A glutamate on one of the target's helices sits at the centre of this site, with a nanobody loop gathered around it. The target is a DUF1641 domain-containing protein from Enterobacterales, and the binder is a 125-residue nanobody.

Target sequence: MPAADIDVMWTKLLKEDAGSRKMILEEIHELIRDGEIETAKGMLRTLIKVTCGFPAISNEVGRNSKSIMRMLSPDTDPGVKAFMAVVKAAERQSLKML

Starting nanobody: QVQLVESGGGLVQTGGSLRLSCAASGRTSSINAMGWFRQAPGKEREFVSSISKAGVVTFYANSVKGRFTISRDNAKNTVYLQMNSLKAEDTAVYYCAALTDPMGIWFDEKSYDYWGQGTQVTVSS

A model of the two together, with the target as the first chain:
Amino acid sequence: MPAADIDVMWTKLLKEDAGSRKMILEEIHELIRDGEIETAKGMLRTLIKVTCGFPAISNEVGRNSKSIMRMLSPDTDPGVKAFMAVVKAAERQSLKML
Amino acid sequence: QVQLVESGGGLVQTGGSLRLSCAASGRTSSINAMGWFRQAPGKEREFVSSISKAGVVTFYANSVKGRFTISRDNAKNTVYLQMNSLKAEDTAVYYCAALTDPMGIWFDEKSYDYWGQGTQVTVSS
Repeated sequence: MPAADIDVMWTKLLKEDAGSRKMILEEIHELIRDGEIETAKGMLRTLIKVTCGFPAISNEVGRNSKSIMRMLSPDTDPGVKAFMAVVKAAERQSLKML
Repeated sequence: QVQLVESGGGLVQTGGSLRLSCAASGRTSSINAMGWFRQAPGKEREFVSSISKAGVVTFYANSVKGRFTISRDNAKNTVYLQMNSLKAEDTAVYYCAALTDPMGIWFDEKSYDYWGQGTQVTVSS
């Protein structure tokens, strides 16, 4: 399946269904609690990409979008404060979508 | 490297139950989701069910919703598929699969990197 079709499928799952967004957010929180940070980063990046977009997160946390995308890239080690600020912003933005 | 070993397949009558297990070994920390697929004779392999790493998110094919339940025991690196109310059309080789790409789609076969050798489930009428 082409990458664009994958994004369309994730968008349908997450952008249109608040219940699914809540479940993905809960999965992310459990991953963070378990120390599974690489998986949490990937899921968080997908959630942001297909729901609110990086500009919304950028505006809320005061960091440019490229810096946020790099923070969520594989094998990066962002500071805890910066990472958690992005997690909280994604959660707030996801709840705003209804 | 990840290795997956399925077990629990067999012959069962229509309406019966089976429980499949899939034990993962090797670099299991790299696994982001696990799933079950099945292939009946002469048909393409199809998605059955998947479960997220923390176990919070599950997916089911429409043909199995309400009859099959996926679960996992992270301490044992094992995923289970409880199959109830089995039908003749459930007859297939069932494959366990693991997904390591965090951007992968959990119901899309092409997103899965590692596969077990399969276990036969036969439902007799």

Numbering runs sequentially along each chain, with no antibody scheme applied. All structures and binding outcomes here are computed, and none has been checked by experiment.

That glutamate is the target's E27. In the starting model, the binder's CDR2 hydrogen bonds to it through S52 and the backbones of K53, A54 and V56. Nearby, CDR3 lies against the target's I6, M9, W10, I24, M43 and T46. Each step alters the parent, meaning the best design so far, and is judged against it.

## Step 1: V56S

The predicted effect of V56S is to reduce binding. The parent's valine, in CDR2, rests against the target's M23, E26 and E27. Serine is smaller and polar, so it probably covers this surface less well, although the variant's placement is too uncertain to show it.

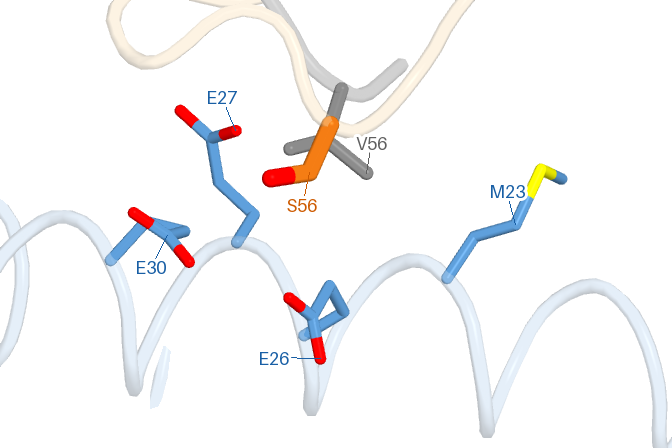
V56S beside the target's M23, E26, E27 and E30, with the old side chain gray, the new one orange and target residues blue. In every panel, a dashed line is a polar contact in that particular model; the text goes by what most predictions agree on, which may be fewer bonds.

## Step 2: A54M/K110L

Introducing A54M/K110L leaves predicted affinity about where it was. Methionine keeps alanine's backbone hydrogen bond and its contacts with the target's E27 and L31, and reaches on to E30 and D34. In CDR3, leucine finds the target's M1, where lysine had no steady partner. Meanwhile the binder's K53 slips off the target's T39. The added contact brings no net gain, and the parent stays.

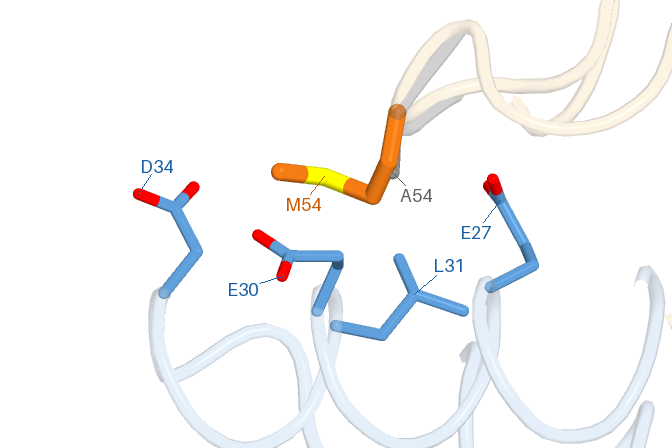
A54M with the target's E27, E30, L31 and D34.

## Step 3: V56D

One would expect V56D to bind far more weakly than the parent. The model finds no reliable pose, but the chemistry suggests a reason. Aspartate gives up valine's nonpolar contact with the target's M23 and puts a negative charge beside E26 and E27. That could explain why it fares worse than neutral serine.

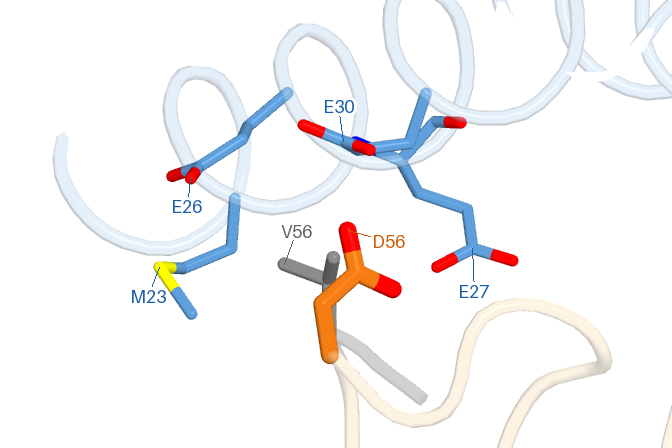
V56D laid onto the parent's pose, near the target's M23, E26, E27 and E30.

## Step 4: K53S/F59Y

K53S/F59Y is a probable impairment, with no dependable pose. The parent's K53 forms a salt bridge with the target's E36 and lies along L31 and T39, while F59 touches the target's L13. Serine cannot make that bridge, and tyrosine brings a hydroxyl to a nonpolar contact. Either change could be responsible.

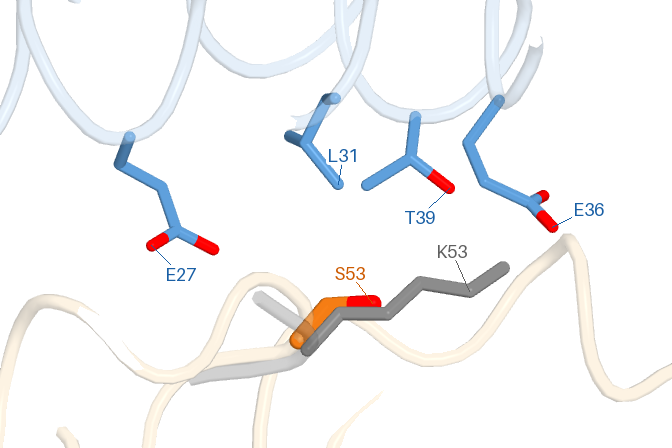
K53S with the target's E27, L31, E36 and T39.

## Step 5: A54H

According to the structural model, A54H decreases binding. Alanine sits against the target's E27 and L31, and the histidine variant cannot be placed with confidence. Size alone seems an unlikely cause, since methionine was accommodated in step 2. A rigid, polar ring may simply fit less easily than a flexible chain.

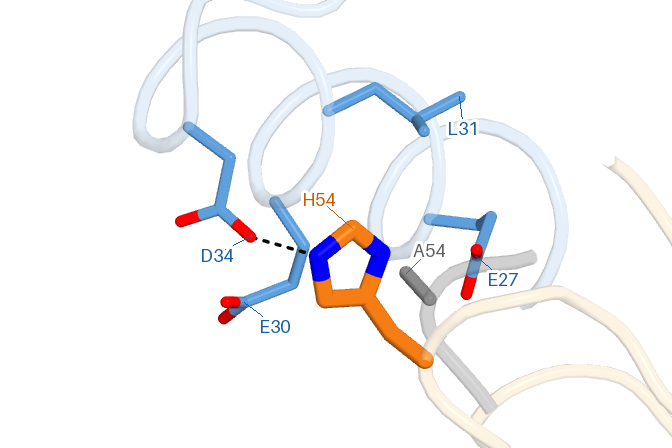
A54H among the target's E27, E30, L31 and D34.

## Step 6: P102L

P102L does essentially nothing to predicted binding. This CDR3 proline only grazes the target's G42 and T46, and leucine settles against T39 instead. There is apparently room for a larger side chain, but the new contact earns nothing and the change is not kept.

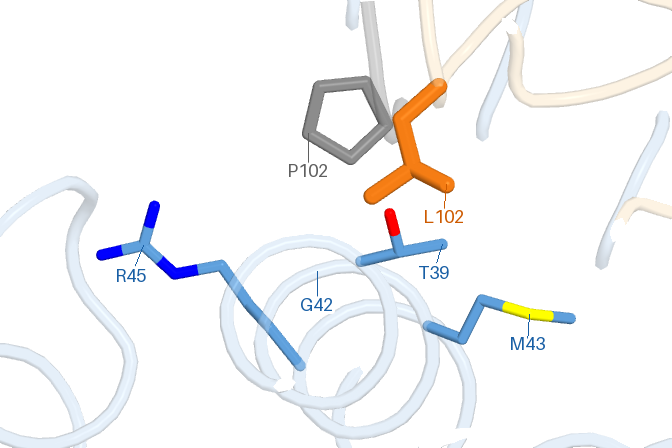
P102L near the target's T39, G42, M43 and R45.

## Step 7: S52D

Introducing S52D sharply lowers predicted affinity. The parent's serine sits against the target's E27 and hydrogen bonds to it. Aspartate would replace that hydroxyl with a carboxylate facing another carboxylate. Repulsion and a lost hydrogen bond are the likely costs, though no trustworthy pose emerges to confirm them.

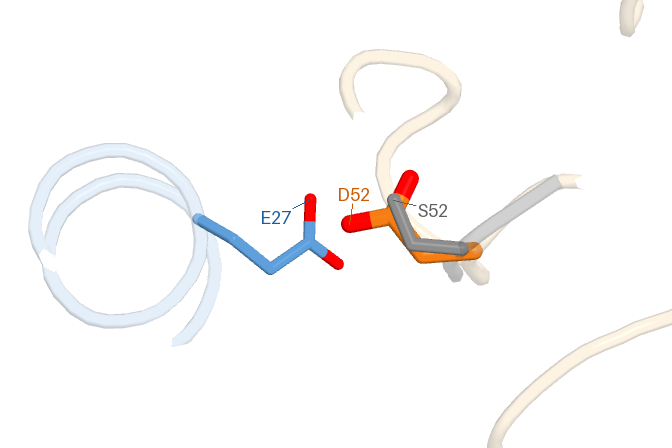
S52D laid onto the parent's pose, next to the target's E27.

## Step 8: G55D/M103F

G55D/M103F is expected to bind more weakly than the parent. The binder's G55 just brushes the target's E27, and M103 in CDR3 rests on the target's T46. The pair adds an acid near the glutamate and swaps a pliable chain for a stiff ring. The pose is uncertain, and this step cannot separate the two effects.

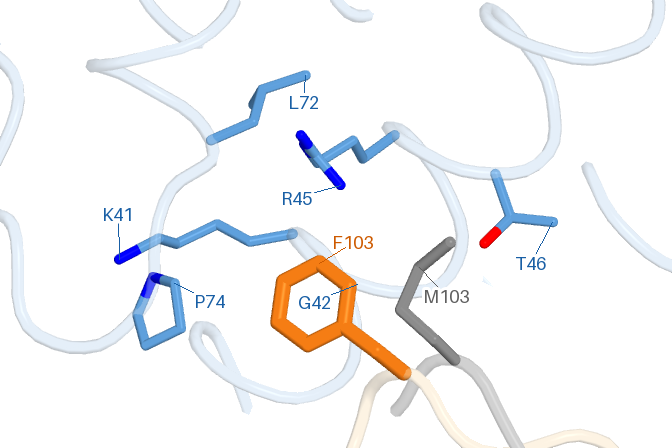
M103F with the target's K41, G42, R45, T46, L72 and P74.

## Step 9: S52P/G55H

For S52P/G55H, the forecast is a severe impairment. Proline removes the hydroxyl that bonds to the target's E27 and constrains the backbone, while histidine adds a ring where glycine only skimmed that residue. Both could disturb the shape of CDR2, but the model offers no settled arrangement to inspect.

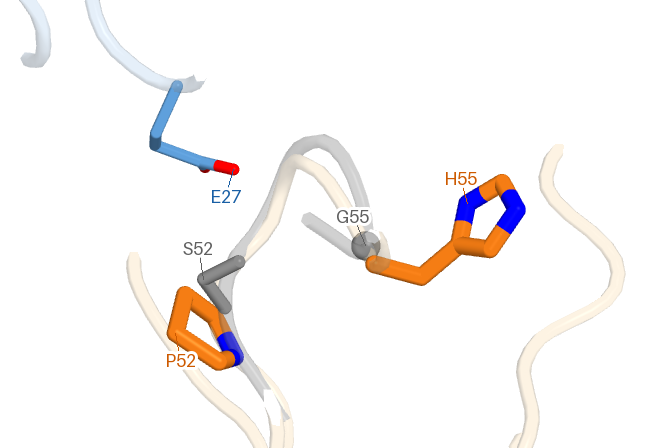
S52P/G55H laid onto the parent's pose, beside the target's E27.

## Step 10: G55Y

The model has G55Y decreasing binding, and leaves its pose in doubt. Glycine makes so little contact with the target's E27 that lost packing is a poor explanation. Glycine can, however, adopt backbone angles that other residues resist, and the CDR2 turn may depend on that freedom.

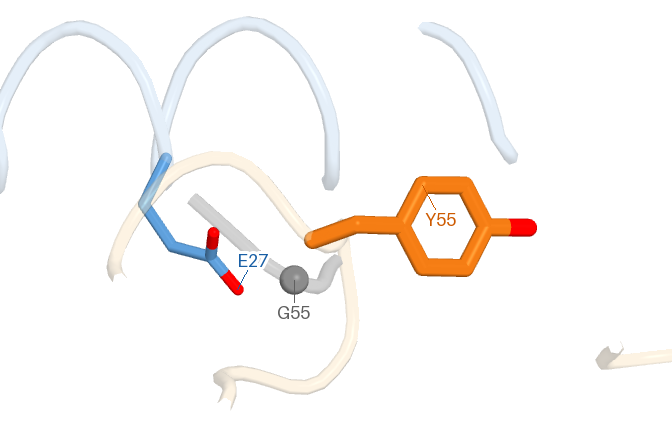
G55Y and the target's E27.

## Step 11: D101R

What D101R does to predicted binding is improve it. Aspartate at this CDR3 position has no lasting target contact, whereas arginine hydrogen bonds to the backbone of the target's M1 and lies against I6.

The rest of the loop shifts too. The binder's M103 gains the target's W10 and M43, I105 trades W10 for M1, and W106 loses I24. The benefit could come from arginine's own contacts, from this rearrangement, or from removing an acid near an acid-rich site. D101R becomes the parent.

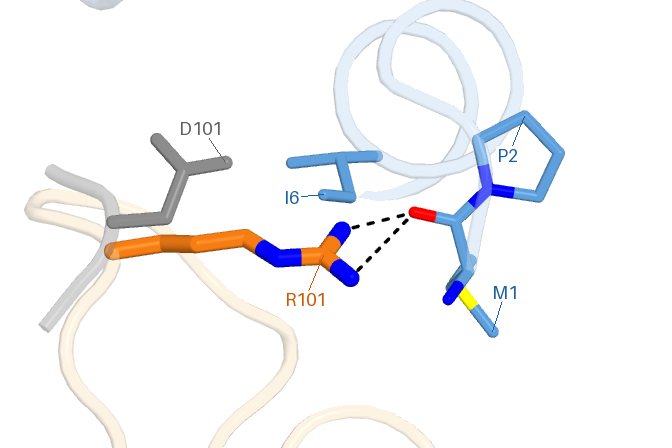
D101R with the target's M1, P2 and I6.

## Step 12: G55H

Introducing G55H alone greatly lowers predicted affinity. Histidine hardly touches the target's E27, just like the glycine it replaces. The binder's I105 and W106 even regain the target's W10 and I24, so the contacts do not explain the drop. Strain in the turn remains plausible, and this change could by itself account for the result of step 9.

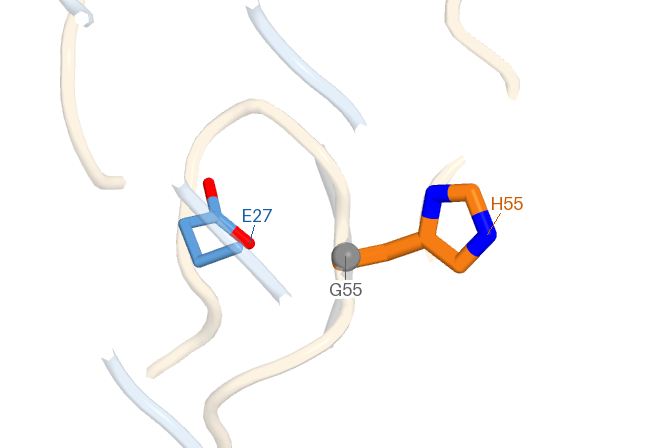
G55H and the target's E27.

## Step 13: R101T

One would expect R101T to bind about as tightly as the parent. Threonine loses arginine's hydrogen bond to the target's M1 and its contact with I6, and finds no steady replacement. Those contacts therefore look dispensable, and the gain in step 11 may owe more to removing aspartate. Arginine stays in the parent.

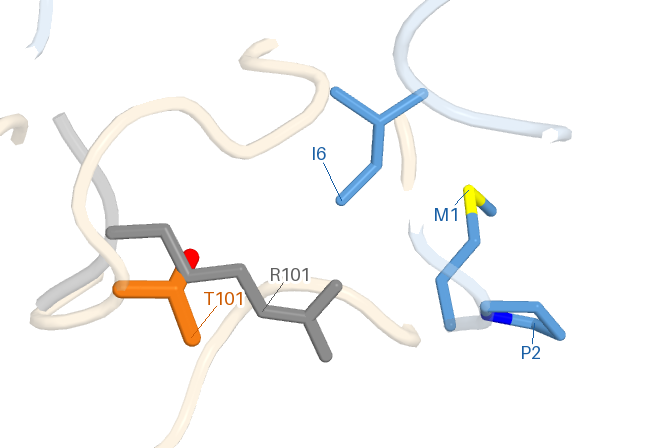
R101T with the target's M1, P2 and I6.

## Step 14: P102V

P102V is a probable improvement. In the current parent, proline rests on the target's G42. Valine keeps that contact and adds M43, although the binder's N32 loses its packing against the target's T39.

A glycine leaves an open patch on a helix, and a short, branched side chain may suit this one while still reaching the neighbouring methionine. Leucine, tried on an earlier parent, went to T39 with no gain, so shape seems to matter beyond simply replacing proline. P102V is carried forward.

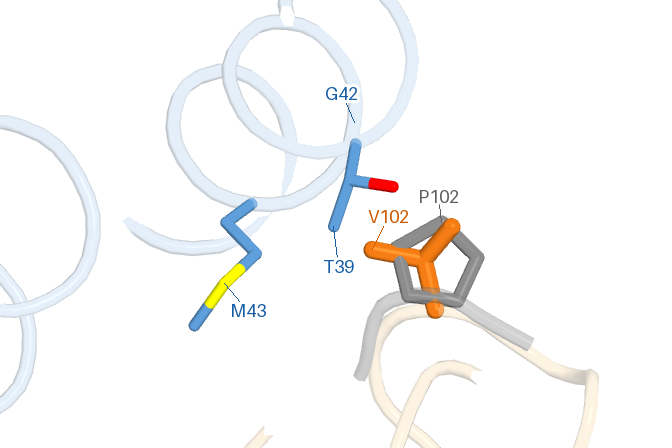
P102V against the target's T39, G42 and M43.

## Step 15: G55D

According to the model, G55D on its own weakens binding. Aspartate makes only glancing contact with the target's E27, as glycine does. Elsewhere, the binder's S52 and V57 lose packing on the target's E27 and I24, while its A54 and V102 gain packing on E27 and T39. Charge repulsion may contribute, but tyrosine and histidine also cost binding here, which points to the loss of glycine itself.

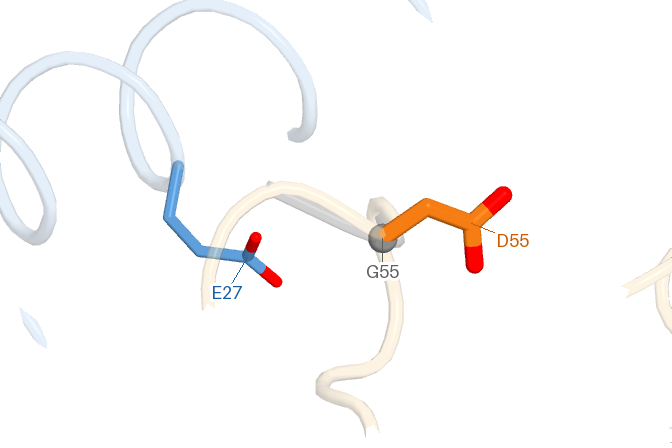
G55D and the target's E27.

## Step 16: R101D/I105V

The predicted effect of R101D/I105V is reduced binding. Valine keeps isoleucine's contacts with the target's I6 and M9, while the restored aspartate loses arginine's contact with I6. The binder's M103 comes away from the target's W10 and M43, though F59 picks up L13. This undoes part of the shift in step 11 and makes aspartate the likelier cause, but I105V is not tested alone.

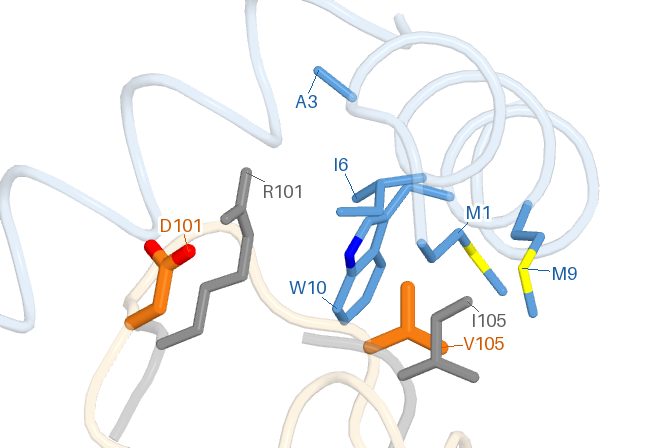
R101D/I105V with the target's M1, A3, I6, M9 and W10.

## Step 17: V56I/I105N

Introducing V56I/I105N raises predicted affinity. In this parent, V56 lies on the target's E26, E27 and E30. Isoleucine covers M23, E26 and E27 and keeps the backbone hydrogen bond to E27. In CDR3, asparagine leaves the target's I6 and M9 for the more polar D7. The binder's F59 also gains the target's L13, while R101 loses I6.

A larger nonpolar residue at 56 fits the lesson of serine and aspartate, and an amide is a reasonable neighbour for D7. Neither change can claim the credit alone, and both join the parent.

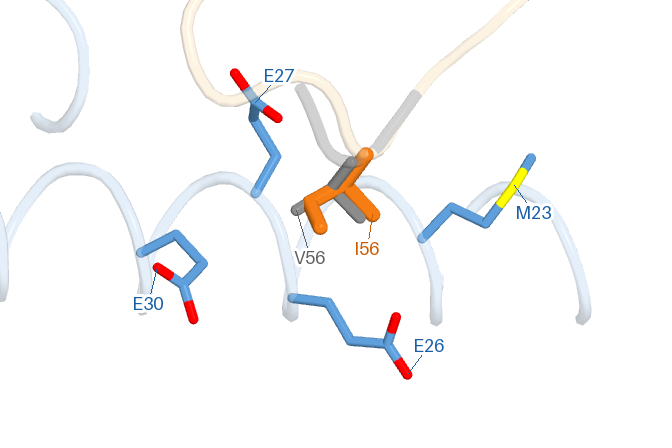
V56I with the target's M23, E26, E27 and E30.

## Step 18: S52K

S52K is expected to bind far more weakly than the parent. Lysine touches the target's E27 and reaches M43, but serine's hydrogen bond disappears and no salt bridge replaces it. New contacts with E27 from the binder's A54 and the backbone of V57 do not compensate. Opposite charge is apparently not enough, and the position seems to need a small hydrogen bond donor.

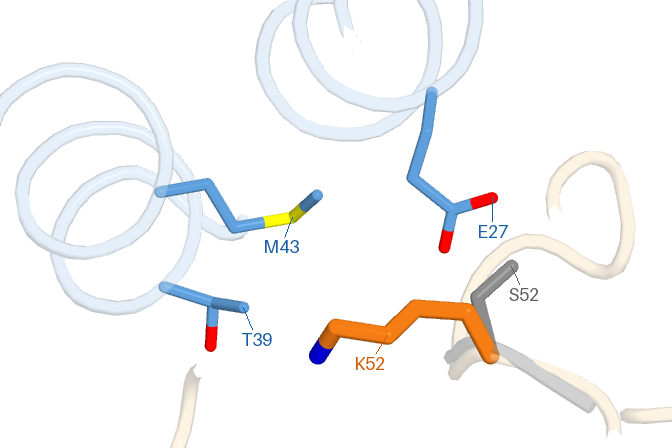
S52K with the target's E27, T39 and M43.

## What this target wants

The best design is the one from step 17, carrying V56I/D101R/P102V/I105N. It is predicted to bind far better than the starting nanobody, with a confidently modelled interface.

Final nanobody: QVQLVESGGGLVQTGGSLRLSCAASGRTSSINAMGWFRQAPGKEREFVSSISKAGIVTFYANSVKGRFTISRDNAKNTVYLQMNSLKAEDTAVYYCAALTRVMGNWFDEKSYDYWGQGTQVTVSS

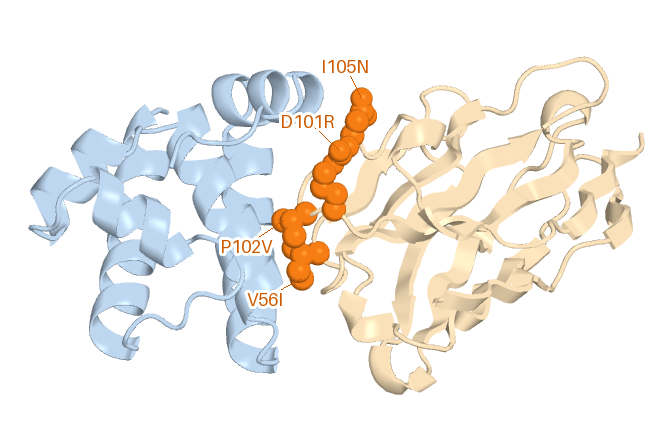
The final complex, with the target pale blue, the binder pale orange and side chains that differ from the start as orange spheres.

Above all, the predictions favor a CDR2 that keeps its fit around the target's E27. That means serine at binder position 52, glycine at 55, and backbone hydrogen bonds from 53, 54 and 56. Position 56 suits a branched nonpolar side chain against the target's M23, E26 and E27. Position 54 accepts alanine and apparently methionine. K53, bridging to the target's E36, and F59, on its M9, W10 and L13, are worth keeping, though they were only changed together.

In CDR3, the models favor valine at 102, against the target's T39, G42 and M43, and arginine or threonine over aspartate at 101. The target's W10 is the other hub of the final interface: the binder's M103 and W106 pack against it, and the backbones of M103 and G104 hydrogen bond to it. Position 105 can be polar beside the target's D7, at least alongside I56.

The predictions argue against acids at binder positions 52, 55, 56 and 101, serine at 56, histidine at 54, a long side chain at 52, and giving up the glycine at 55. On this target, extra contacts appear to count for little when the fit around E27 is disturbed.